The target is the lysozyme inhibitor LprI-like N-terminal domain-containing protein from Sphingomonas.

Target sequence: MSIIIATLLLAAGNPCAGSTTPEVEQCLAEDLARADTELNRYYAAAVTRLTKEQGTTALAKLRASERAWIAYRDAECDAVYEWWGQGTVRGAMALGCRTRITKARTMVIWQNLLTYADSTPPLLPKPRSED

Starting nanobody, numbered sequentially along the chain: EVQLVESGGGLVQPGGSLRLSCAASGFPFHLRSMSWVRQAPGKGLEWVADIYLNGSHTYYVDSVKGRFTISRDNAKKSLYLQMNSLRAEDTAVYYCARLRTWIRDLGDFDHRGQGTLVTVSS

All structures and binding outcomes here are computed predictions, not measurements.

## Design 1: L31→T

Here is the call for L31→T: predicted binding is down. In the starting nanobody, our first incumbent, L31 of CDR1 rests against target Y81 and L95. Threonine is shorter and more polar, so it probably covers this hydrophobic patch poorly, although the variant cannot be placed reliably on the target.

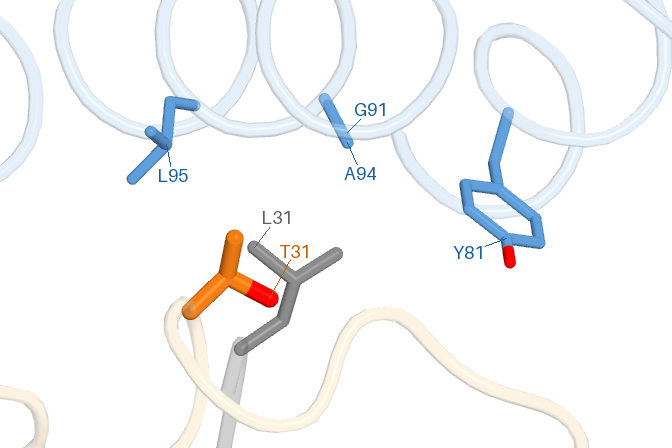
L31→T, with the old side chain in gray, the new one in orange, and target Y81, G91, A94 and L95 in blue. In every panel, a dashed line is a polar contact in that particular model; the description keeps to bonds found in a majority of the models.

## Design 2: N54→D

The thing to know about N54→D is that it weakens the predicted interaction. N54 in CDR2 lies against target A29, whereas the variant has no dependable binding geometry. Aspartate keeps the shape but adds a negative charge, which nearby target E30 may repel.

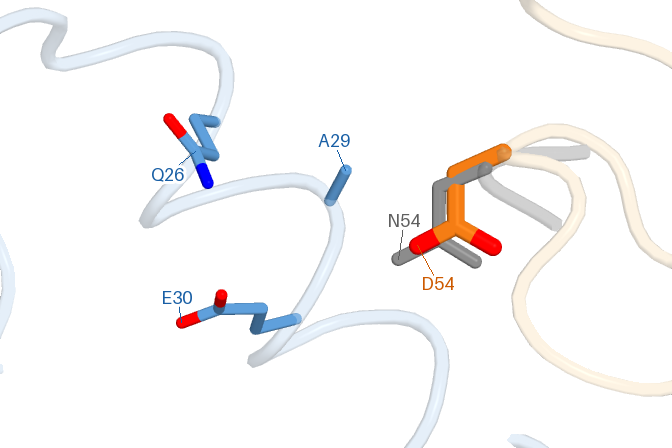
N54→D beside target Q26, A29 and E30.

## Design 3: S56→T

For the S56→T variant, the computed strength of binding persists. Serine at this CDR2 position only grazes target A33, and threonine finds no lasting partner, so its extra methyl group seems to offer little. Elsewhere, binder L106 loses contact with target Y43. The incumbent stays.

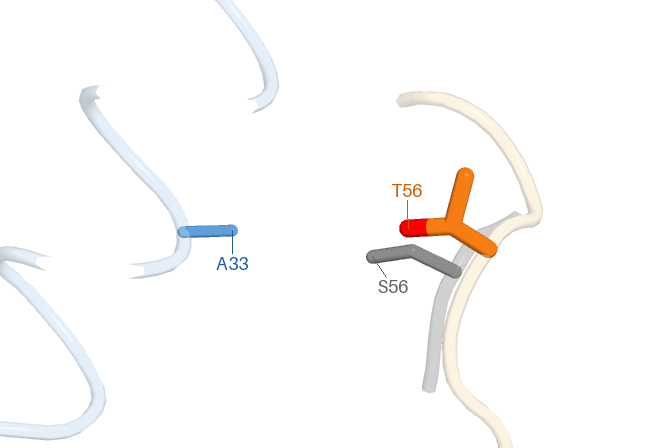
S56→T beside target A33.

## Design 4: L106→I

Our calculations indicate that L106→I is roughly neutral toward complex formation. Leucine in CDR3 nestles among target Y43, R63, E66 and R67, while isoleucine keeps only E66 and R67. A hydrophobic side chain of the same size apparently suffices, but the mutation is not kept.

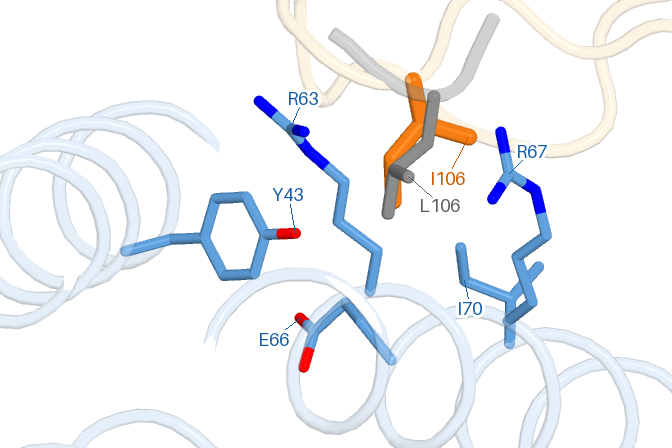
L106→I among target Y43, R63, E66, R67 and I70.

## Design 5: D105→K

For D105→K, the predicted call is far worse. D105 in CDR3 leans on target Y43 and forms a salt bridge with target R63. Lysine reverses the charge, probably turning attraction into repulsion, though the variant's placement is too uncertain to show its contacts.

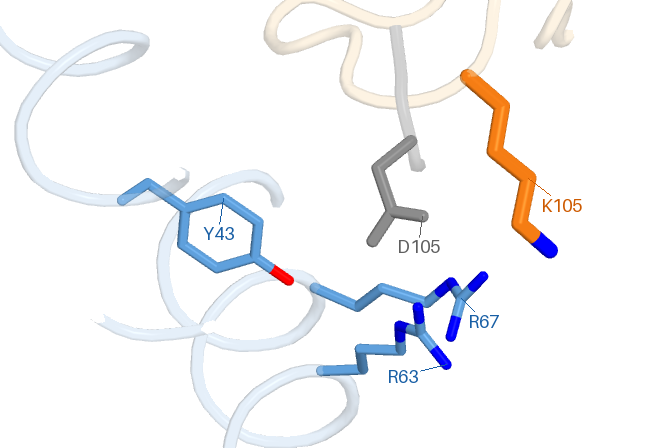
D105→K, with the variant laid onto the earlier design's pose, near target Y43, R63 and R67.

## Design 6: R100→H

Here is the call for R100→H: modelled binding is flat. Arginine at this CDR3 position just brushes target I70 and D74, and histidine settles against I70. Binder D110 also comes near the similarly charged target D74, which may offset any gain. The incumbent is unchanged.

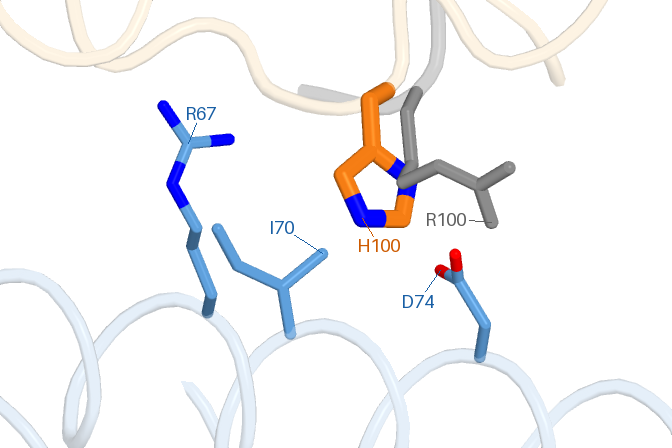
R100→H near target R67, I70 and D74.

## Design 7: P28→V

The thing to know about P28→V is that it leaves the predicted interaction about where it was. Proline and valine in CDR1 both sit against target Y81, suggesting that either small nonpolar side chain suits the aromatic ring. Proline is retained.

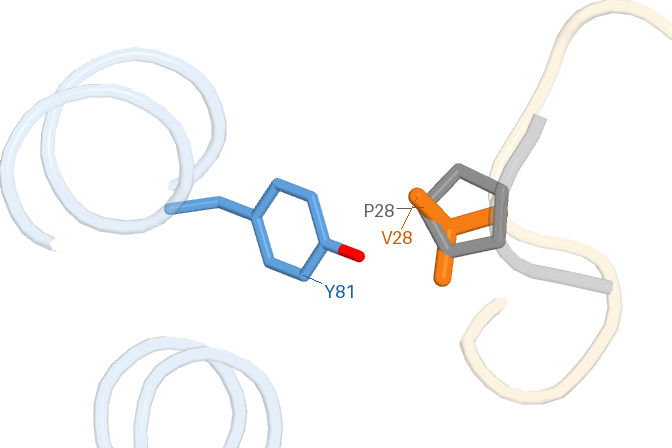
P28→V beside target Y81.

## Design 8: L53→F

For the L53→F variant, the expected strength of binding shrinks. L53 in CDR2 makes glancing contact with target A29, L32 and L95. Phenylalanine might seem able to fill that space, yet it yields no trustworthy arrangement of the complex. Its rigid ring may be too bulky.

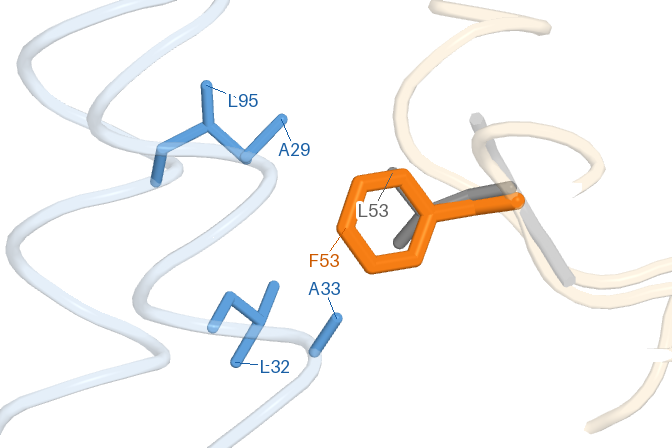
L53→F near target A29, L32, A33 and L95.

## Design 9: L31→N

Our calculations indicate that L31→N disfavors complex formation. Leucine's packing against target Y81 and L95 again gives way to an uncertain placement. Asparagine resembles leucine in outline but is polar, so together with threonine it points to a need for hydrophobic surface here.

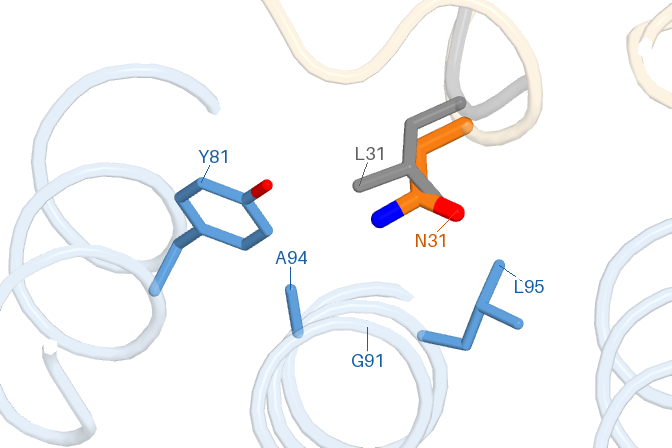
L31→N near target Y81, G91, A94 and L95.

## Design 10: H57→R

For H57→R, the predicted call is better. Histidine in CDR2 only skims target A33 and T37. Arginine lies against A33 and forms a salt bridge with target E30, and its reach and positive charge plausibly explain the gain. Binder R100 also settles onto target I70. This design becomes the incumbent.

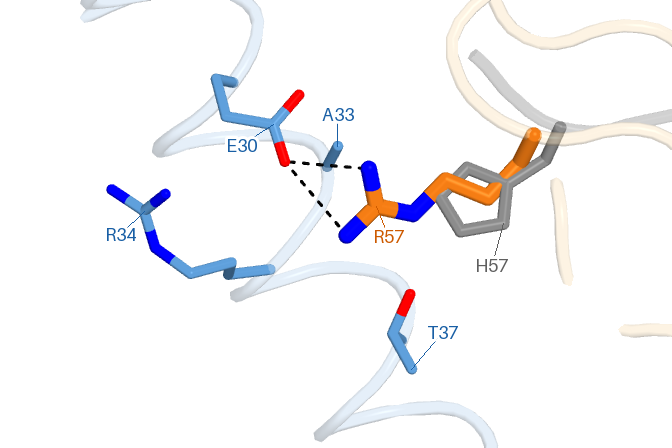
H57→R near target E30, A33, R34 and T37.

## Design 11: R100→D

Here is the call for R100→D: predicted binding is up. This is surprising, because the incumbent's R100 contacts target I70 and forms a salt bridge with target D74. Aspartate instead puts a like charge near D74, while making a backbone hydrogen bond to target R73.

The explanation may lie in CDR1. Binder R32 takes over the salt bridge to D74, and binder L31 gains a backbone hydrogen bond to target R98. These gains seem to outweigh the costs: R32 approaches the positive target R73, and binder Y52 loses its hold on target L32 and D36. The new incumbent carries H57→R + R100→D.

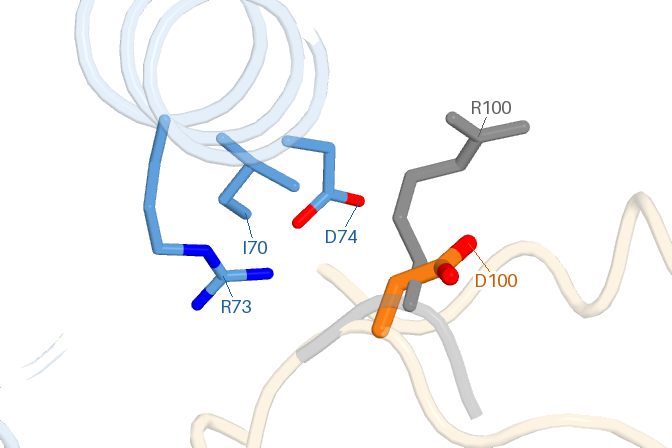
R100→D near target I70, R73 and D74.

## Design 12: R32→Y

The thing to know about R32→Y is that it greatly weakens the predicted interaction. Tyrosine removes a positive charge near target R73 and R98 and rests against the latter, but it gives up the salt bridge to target D74. The nanobody shifts, separating its L31 from target L95 and its Y52 from target A29. The binder's own R98 now pairs with D74, apparently without making up the loss.

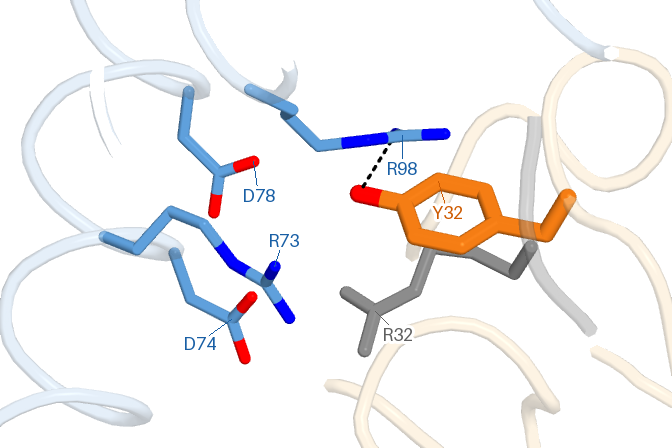
R32→Y near target R73, D74, D78 and R98.

## Design 13: L31→I

For the L31→I variant, the modelled strength of binding holds steady. Isoleucine keeps the contacts with target Y81 and L95, though it loses target G91 and the backbone hydrogen bond to target R98. Set beside the polar substitutions, this suggests that hydrophobicity matters more than exact shape. The incumbent keeps leucine.

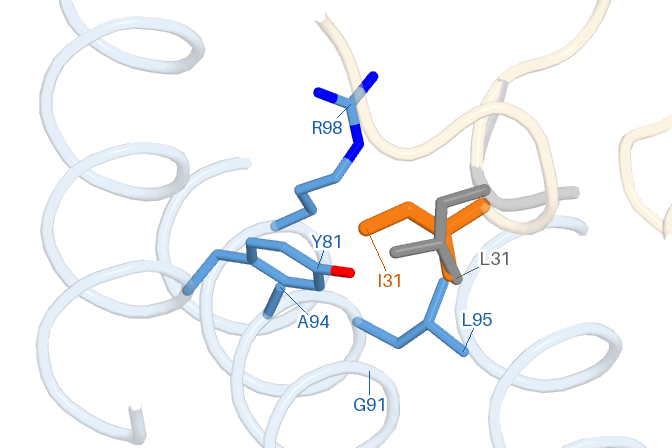
L31→I near target Y81, G91, A94, L95 and R98.

## Design 14: I103→M

Our calculations indicate that I103→M favors complex formation. Isoleucine in CDR3 touches target N40, Y43 and E66, and methionine exchanges E66 for the hydrophobic L39. Its flexible, unbranched chain may fit this surface better. Binder D105 also gains packing and a hydrogen bond with target Y43. The mutation joins H57→R + R100→D in the incumbent.

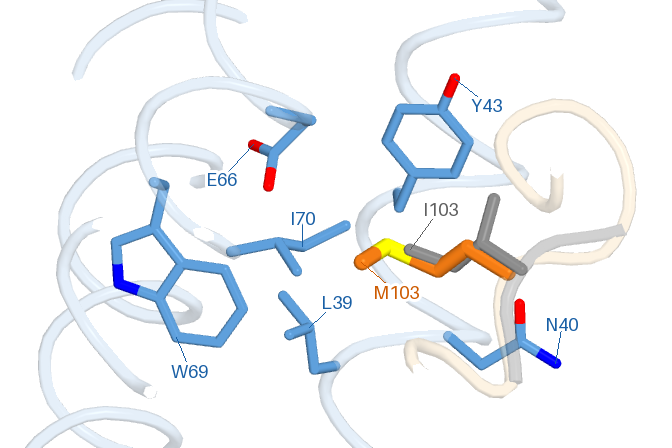
I103→M among target L39, N40, Y43, E66, W69 and I70.

## Design 15: L99→P

For L99→P, the predicted call is far worse. Neither residue at this CDR3 position keeps in contact with the target, so the effect is probably indirect. Proline restricts the backbone and may distort the loop. Consistent with that, binder D105 loses its contacts with target Y43, and binder L106 parts from target R67.

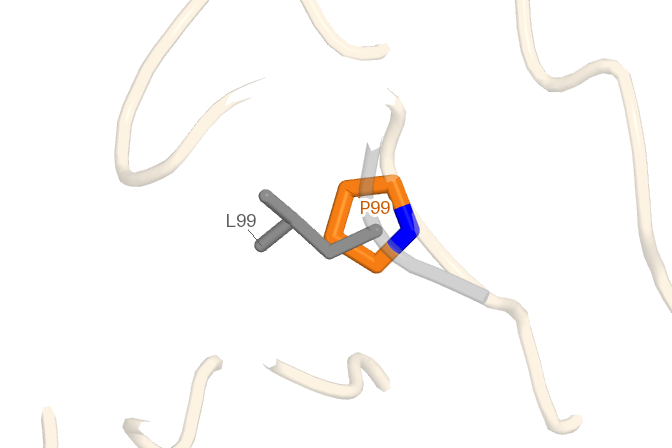
L99→P, with no target residue close enough to be drawn.

## Design 16: L106→S

Here is the call for L106→S: predicted binding is sharply down. Leucine lies against target Y43, R63, E66 and R67, whereas serine holds none of them. The nanobody moves, and its Y52 and N54 lose hydrogen bonds to target A33 and E30, although its D100 gains a salt bridge with target R73. Since isoleucine is tolerated here, nonpolar bulk is probably what serine lacks.

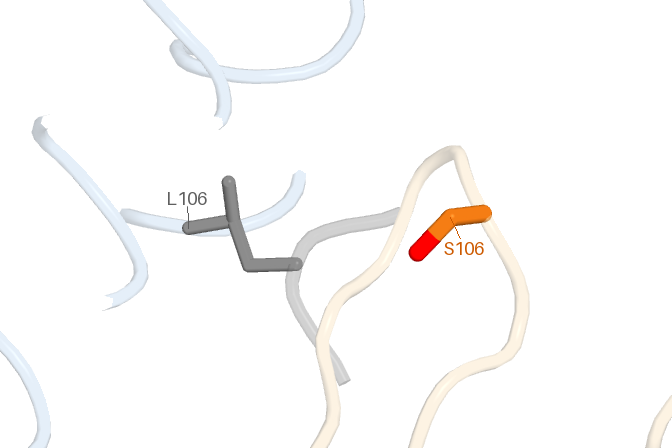
L106→S, with the old binder laid onto the new pose and no target residue close enough to be drawn.

## What this target wants from a binder

The best design overall is design 14, carrying H57→R + R100→D + I103→M. It is predicted to bind far better than the starting nanobody, with moderate confidence in the modelled interface.

Final sequence: EVQLVESGGGLVQPGGSLRLSCAASGFPFHLRSMSWVRQAPGKGLEWVADIYLNGSRTYYVDSVKGRFTISRDNAKKSLYLQMNSLRAEDTAVYYCARLDTWMRDLGDFDHRGQGTLVTVSS

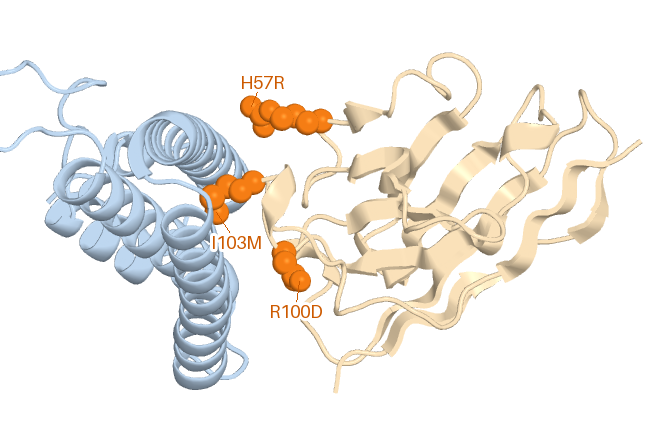
The final complex, with the target in pale blue, the binder in pale orange and the side chains of H57→R + R100→D + I103→M as orange spheres.

In CDR1, the predictions favor proline or valine at 28 against target Y81, leucine or isoleucine at 31 against target Y81 and L95, and arginine at 32 paired with target D74. In CDR2, they favor arginine at 57 facing target E30, which also takes hydrogen bonds from binder N54 and S56.

In CDR3, they favor methionine at 103 against target L39, N40 and Y43, aspartate at 105 paired with target R63, and a leucine-sized hydrophobic residue at 106. Aspartate is preferred to arginine at 100, perhaps because it leaves target D74 free for binder R32.

The predictions argue against polar residues at binder position 31, tyrosine at 32, a bulky ring at 53, negative charge at 54, proline at 99, positive charge at 105 and a small polar residue at 106.